# Mutating a nanobody against a sigma-70 region 2 protein

The target is an RNA polymerase sigma-70 region 2 domain-containing protein from Exiguobacterium.

Target sequence: MRTDTELFKQIELKNKQALEALYDRYEKSLYLFLTRMLNDENRVQLTLRQIFQDVWTSPNQYPSIHGYLIKAVKQVRSQREPIH

Starting nanobody: QVQLVESGGGLVQPGGSLRLSCAASGFTLETFIHGSMGWFRQAPGQGLEAVAAIGLSDGTTYYADSVKGRFTISRDNSKNTLYLQMNSLRAEDTAVYYCAALGFLPSGSMTSDVYWGQGTLVTVSS

Co-folded model of the target and the binder:
């Protein structure tokens, strides 16, 4: 199993298989985490897409997937959630 | 099995301090591969908000703007515990605080896992 560091290096080289491997590794846990945070399936799917778009376009911005998650959560927070 | 148990919540006056603890079992903070832990809160009538987070391998921290300078996330690997020191508390800090972990168990699957605690209530009121 390639390390996350190795995957990020390959993503810098625009290797799509490395992005797919990172996605497969984290998609389920990120989905479950975002569902708890957002409780809105459309926002979860958009946020999940944004995380991996950010990894693809700026793979050096953070040392791990967790930084991209925190960035994405901060951006969603600025768009106030519906209150019932 | 993995468990996260929060403690340290309670009633406190504005300007006061509390220290929250999150005791982990079923894994060790040092062996939670590519792990991150954090504190999240839910105030009445609001959604869940990220408060603070820390990368377990690199020590990178994140704080919500509303708590910067007042809250400090830390850990003690020997006690297998995550902490949130909350100073200069305000009424808007009233919420249930949850501990969460995201990462890999040493003998776990090839995919990342997420775990949540049951929460501890913090009430800031005069």

All structures and binding outcomes here are computed predictions, not experimental measurements. Numbering runs sequentially along each chain rather than following an antibody scheme, and residues belong to the nanobody unless labelled as the target's.

The nanobody sits against a largely helical surface. Framework residues F40, L48 and W116 cover target F33, R36 and M37, while E49 pairs with target R77. CDR3 lies along target R25, Y26, S29, L32 and F33. CDR1 meets target D4 and H66, and CDR2 reaches target I70 and K74.

Each variant is built on and compared with the reference, the best design so far.

## S36N + V114I

S36 in CDR1 rests against target H66, and V114 in CDR3 against target S29, L32 and F33. The variant ranks far lower than the starting design. It has no reliable modelled pose, so contacts cannot show whether either larger side chain is responsible.

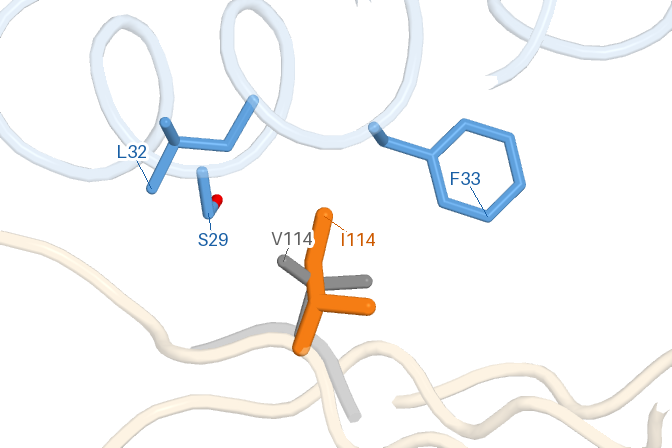
V114I beside target S29, L32 and F33, with the old side chain gray, the new one orange and target residues blue. Dashes in these pictures mark polar contacts in a single prediction; the text goes by what most predictions agree on, which may be fewer bonds.

## G35R + D58E

G35 in CDR1 grazes target H66, and D58 in CDR2 grazes target P63. Predicted binding is greatly reduced, and the nanobody cannot be placed with confidence. Arginine may not fit where glycine sits, though its effect is not isolated.

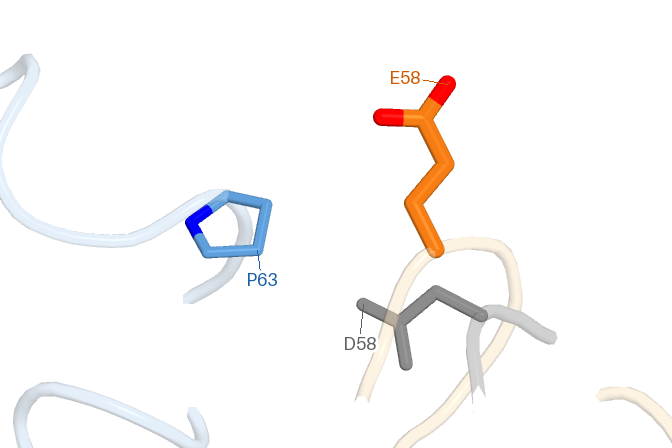
D58E near target P63, with the variant laid onto the reference pose.

## F104R + T111K

In CDR3, F104 lies against target R25 and Y26, while T111 only brushes target D24 and R25. The pair is predicted to be advantageous and becomes the reference. R104 forms a salt bridge with target D4 and still leans on target R25, despite their like charges. K111 remains peripheral, so the new bridge is the likelier explanation.

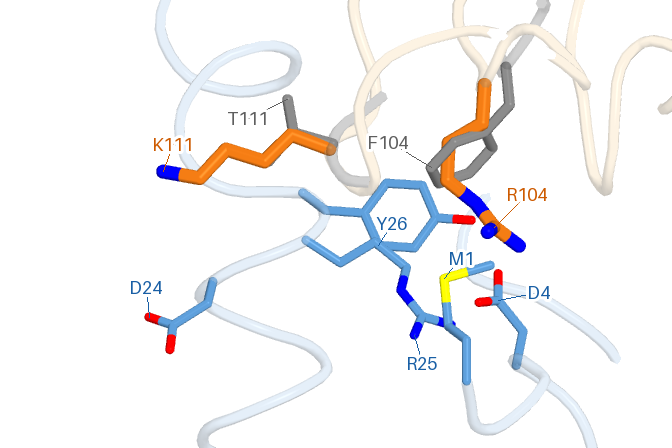
F104R + T111K with target D4, D24, R25 and Y26.

## T60S + D113Q

T60 in CDR2 has a backbone hydrogen bond to target H66, and D113 in CDR3 a salt bridge to target K28. This variant ranks worse. Both interactions disappear, as does the bridge from R104 to target D4. Despite some added packing elsewhere, these losses may together account for the decline.

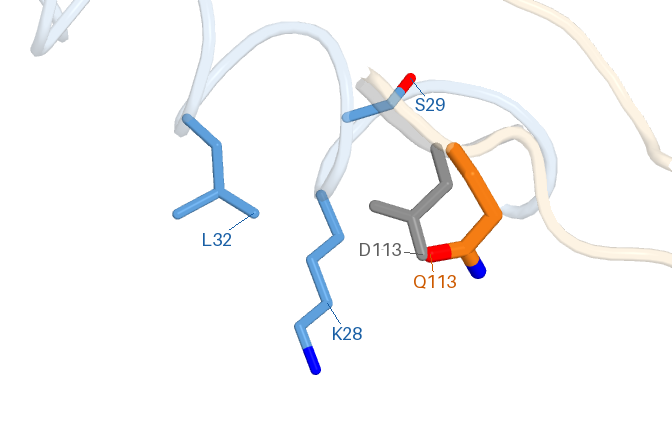
D113Q beside target K28, S29 and L32.

## H34R + D58V

H34 in CDR1 contacts target D4, while D58 skims target P63 and S64. The mutations are predicted to be very damaging. V58 makes no lasting contact. R34 bridges to target D4 but sits near the positive target R25, and R104 loses its hold on both. The two arginines plausibly compete for one acidic partner.

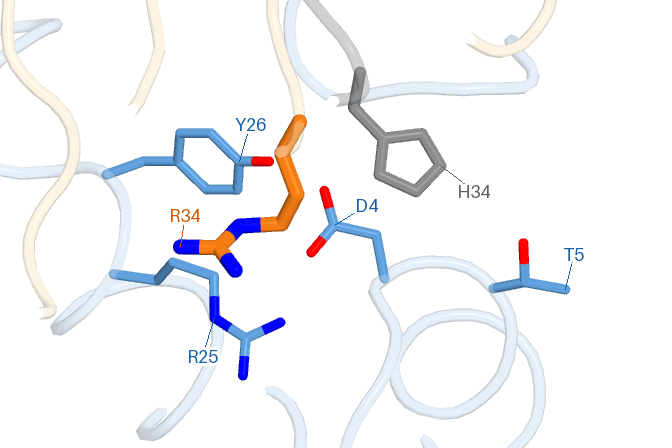
H34R among target D4, T5, R25 and Y26.

## A53D + M110E

A53 in CDR2 has no consistent target contact, and M110 in CDR3 lies against target M1. The variant ranks far worse and yields no dependable pose. One possibility is that position 53 cannot accommodate a larger, charged group, but there are no contacts to confirm it.

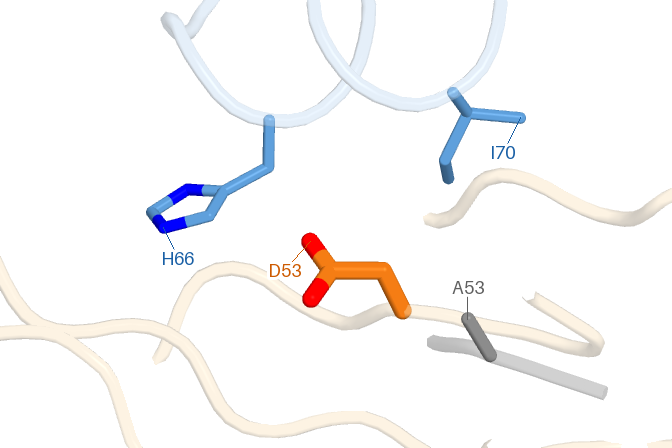
A53D near target H66 and I70.

## L102V + R104Y

L102 in CDR3 touches target S29, and R104 engages target D4 and R25. Predicted binding is reduced. The shorter V102 hardly reaches target S29. Y104 contacts and hydrogen-bonds to target R25, but a neutral ring cannot replace the salt bridge. Either loss could matter.

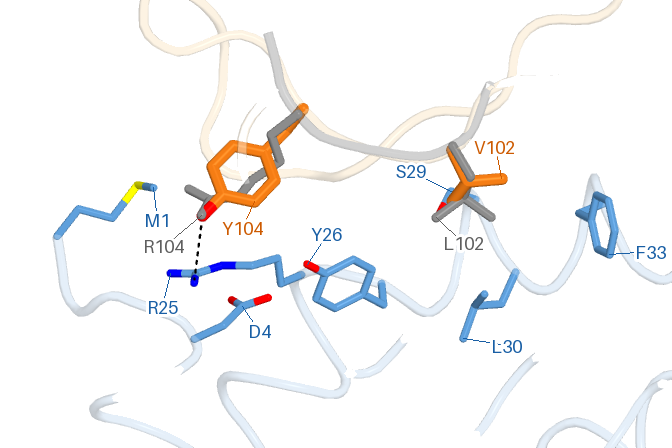
L102V + R104Y with target D4, R25, Y26, S29 and F33.

## Y62F + D113W

The nanobody's Y62, in CDR2, rests on target I70 and K74, while D113 pairs with target K28. The variant ranks much lower. The pose shifts, bringing F62 against target Y62, P63 and G67, and W113 finds little to touch. Salt bridges from E49 and R104 also break, suggesting a cost spread across the interface.

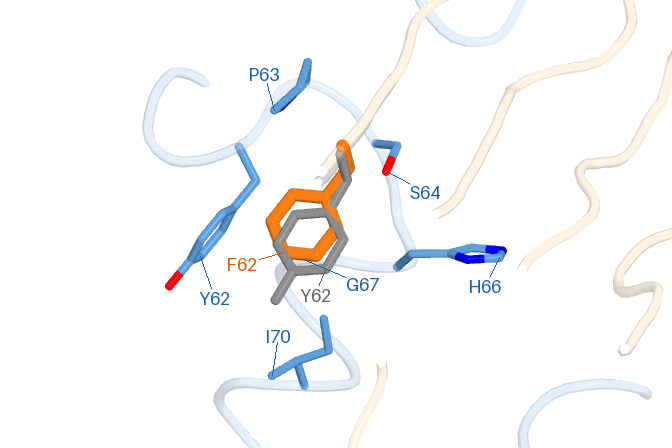
Y62F near target Y62, P63, G67 and I70, with the old binder laid onto the new pose.

## M110D + D113E

M110 contacts target M1, and D113 bridges to target K28. Predicted binding is improved, and both mutations are carried forward. D110 forms a salt bridge with target R25, K111 gains a hydrogen bond to the backbone of target D24, and V114 settles against target S29. These gains may outweigh the bridge that E113 gives up, although neither mutation is tested alone.

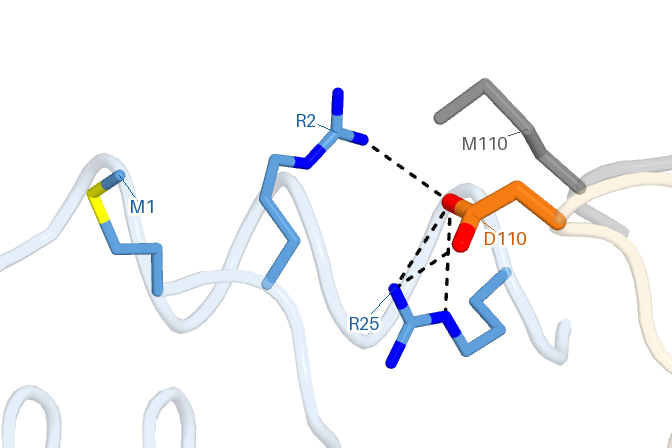
M110D beside target M1, R2 and R25.

## G55S + D110N

G55 in CDR2 makes a backbone hydrogen bond to target H66, and D110 pairs with target R25. The variant ranks lower. S55 has no stable target contact, while N110 holds target R25 through a hydrogen bond instead. Glycine allows backbone shapes that serine disfavors, which might explain the lost link to target H66.

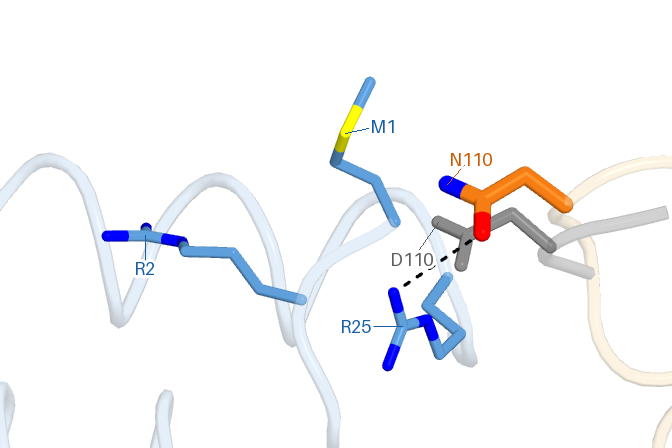
D110N beside target M1, R2 and R25.

## H34D + G55I

H34 sits against target D4, and G55 has its backbone bond to target H66. This variant ranks higher and becomes the reference. I55 now presses on target H66, D34 makes a backbone hydrogen bond to it, and L102 reaches it too. Enclosing this histidine probably compensates for placing D34 near the likewise negative target D4.

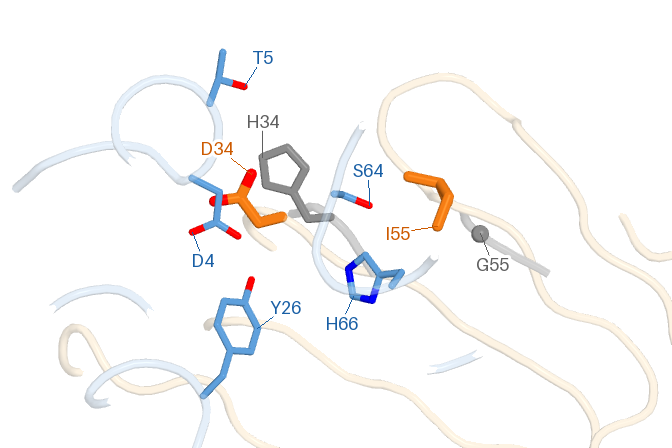
H34D + G55I with target D4, Y26, S64 and H66.

## D34I + S112R

D34 touches target D4 and H66. S112 in CDR3 nestles against target R25 and Y26, bonding backbone to backbone with the former and also hydrogen-bonding to target S29. The pair is predicted to be severely damaging, and no trustworthy pose emerges. Arginine may be too large for the serine's site, though I34 could contribute.

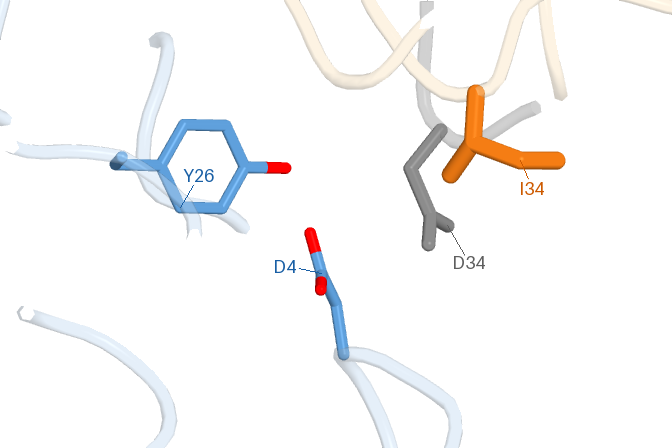
D34I near target D4 and Y26, with the variant laid onto the reference pose.

## R104K + V114Q

R104 bridges to target D4, and V114 covers target S29, L32 and F33. The variant ranks worse. K104 stays against target R25 but loses the bridge, and Q114 loses target F33. Positive charge alone seems insufficient at 104, and polar glutamine may be a poor neighbor for the aromatic ring.

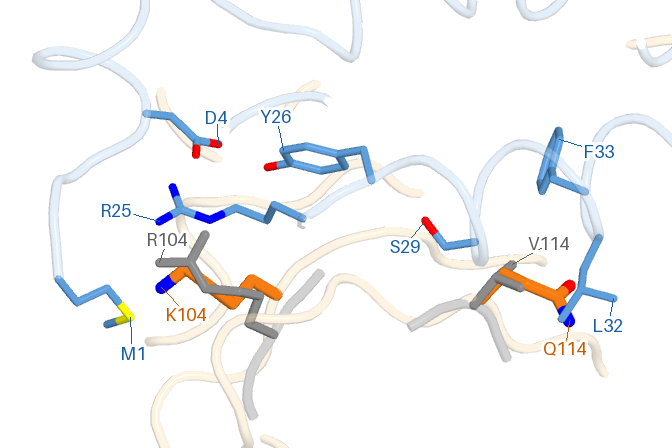
R104K + V114Q with target D4, R25, S29, L32 and F33.

## I55S + R104E

I55 leans on target H66, while R104 contacts target D4 and R25. Predicted binding is sharply reduced. S55 lets go of the histidine. E104 forms a salt bridge with target R25 but lies close to target D4, so repulsion and lost packing probably outweigh the new pairing.

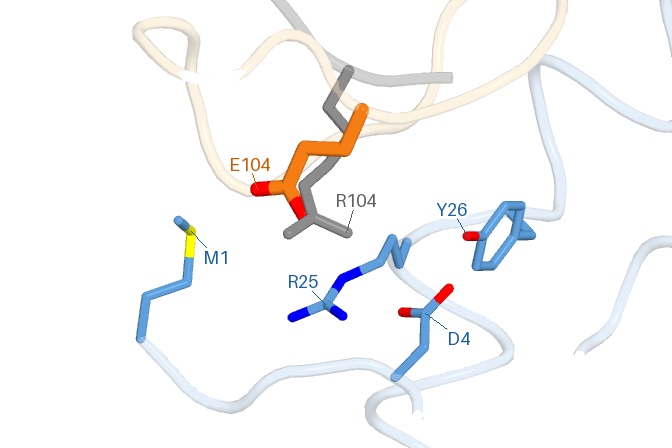
R104E among target M1, D4, R25 and Y26.

## S36A + Y62K

S36 touches and hydrogen-bonds to target H66, and the nanobody's Y62 rests on target I70. The variant ranks far lower. Both new residues keep those neighbors, but alanine lacks the hydroxyl for the hydrogen bond, and lysine brings charge to a hydrophobic contact. Either change could explain the drop.

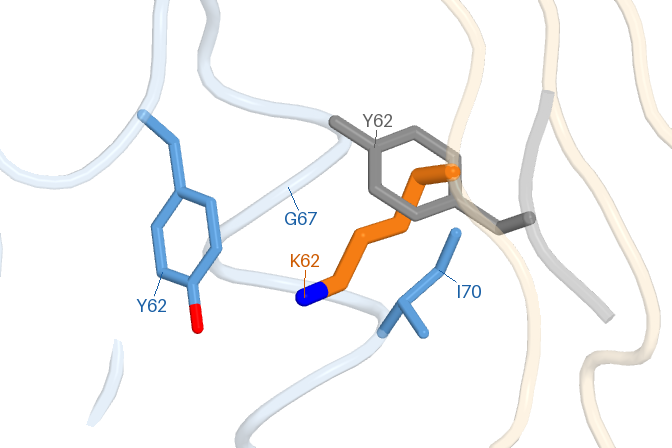
The nanobody's Y62K beside target Y62, G67 and I70.

## D110L + V114I

D110 touches target M1 and holds target R25 through a salt bridge and a backbone hydrogen bond. V114 meets target S29, L32 and F33. The pair is predicted to be tolerated, with binding about unchanged, and the reference stays. I114 keeps the same partners, while L110 only brushes target R25. The bridge may be dispensable, or isoleucine may offset its loss. This also casts suspicion on S36N in the earlier S36N + V114I, although the background differs.

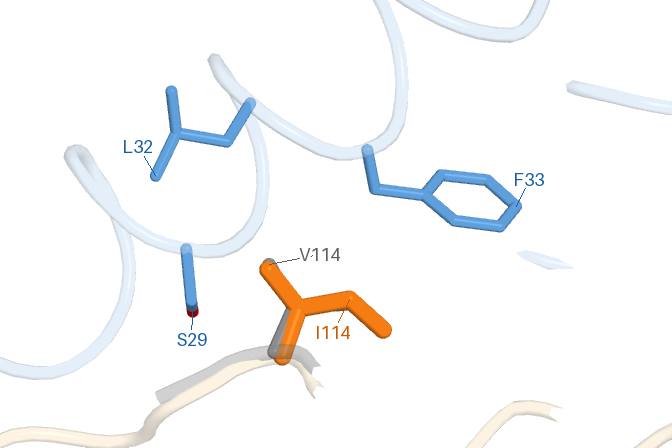
V114I against target S29, L32 and F33.

## I55S + R104D

I55 contacts target H66, and R104 spans target D4 and R25. The mutations are predicted to be highly damaging. The nanobody shifts: S55 grazes target D4, D104 bonds backbone to backbone with target R25, and D34 leaves target D4 and H66 to pair with that arginine. Losing both the isoleucine's packing and the bridge from R104 may unseat the loops.

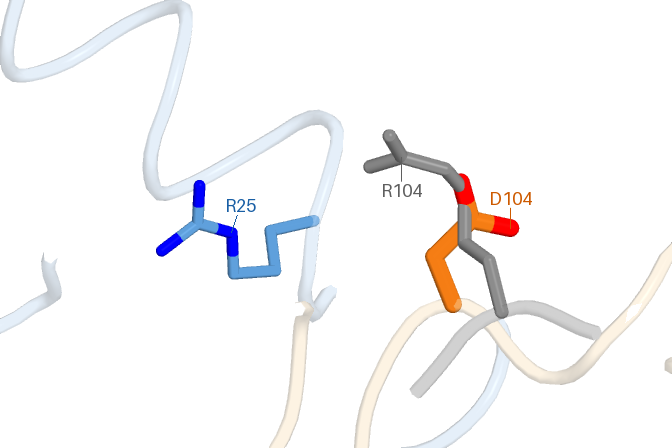
R104D beside target R25, with the old binder laid onto the new pose.

## L102V + S112E

L102 touches target S29 and H66, while S112 sits among target R25, Y26 and S29. The variant ranks much worse. V102 meets target F33 and H66. E112 hydrogen-bonds to target S29 and H66 but loses the backbone bond to target R25, and D34 and I55 lose interactions with the histidine. The longer glutamate may be intruding on their arrangement.

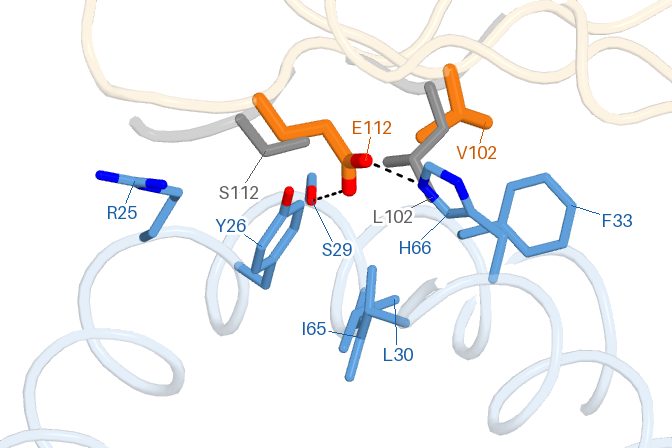
L102V + S112E with target R25, Y26, S29, F33 and H66.

## The final design and what the target favors

The best design carries H34D + G55I + F104R + M110D + T111K + D113E. It ranks far higher than the start, and its interface is predicted with confidence.

Final sequence: QVQLVESGGGLVQPGGSLRLSCAASGFTLETFIDGSMGWFRQAPGQGLEAVAAIILSDGTTYYADSVKGRFTISRDNSKNTLYLQMNSLRAEDTAVYYCAALGRLPSGSDKSEVYWGQGTLVTVSS

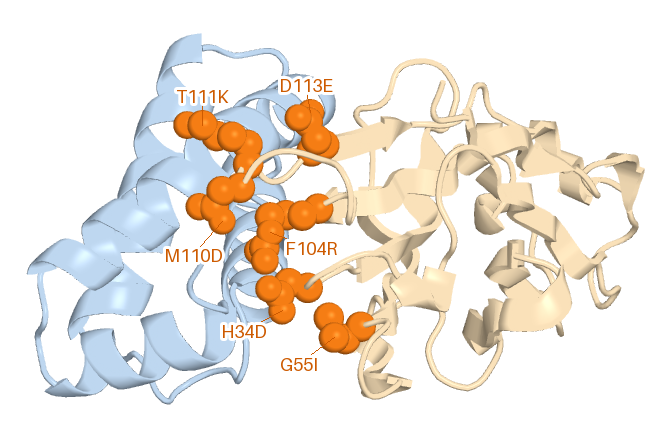
The final complex, with the target pale blue, the nanobody pale orange and side chains that differ from the start as orange spheres.

Because mutations come in pairs, preferences at single positions are inferences. The predictions favor a hydrophobic face, with F40, L48, V114 and W116 around target F33 and M37, and the nanobody's Y62 on target I70. Isoleucine also appears acceptable at 114. Around target H66, they favor packing from I55 and L102, with hydrogen bonds from S36 and the backbone at 34.

In CDR3, they favor arginine at 104 to reach target D4 and a small serine at 112 to stay close to target R25 and S29. D110 complements target R25, though that bridge seems less essential. The predictions argue against acidic residues at 104, long charged residues at 112, serine at 55 and a competing arginine at 34. A new contact is expected to help little when it displaces those of its neighbors.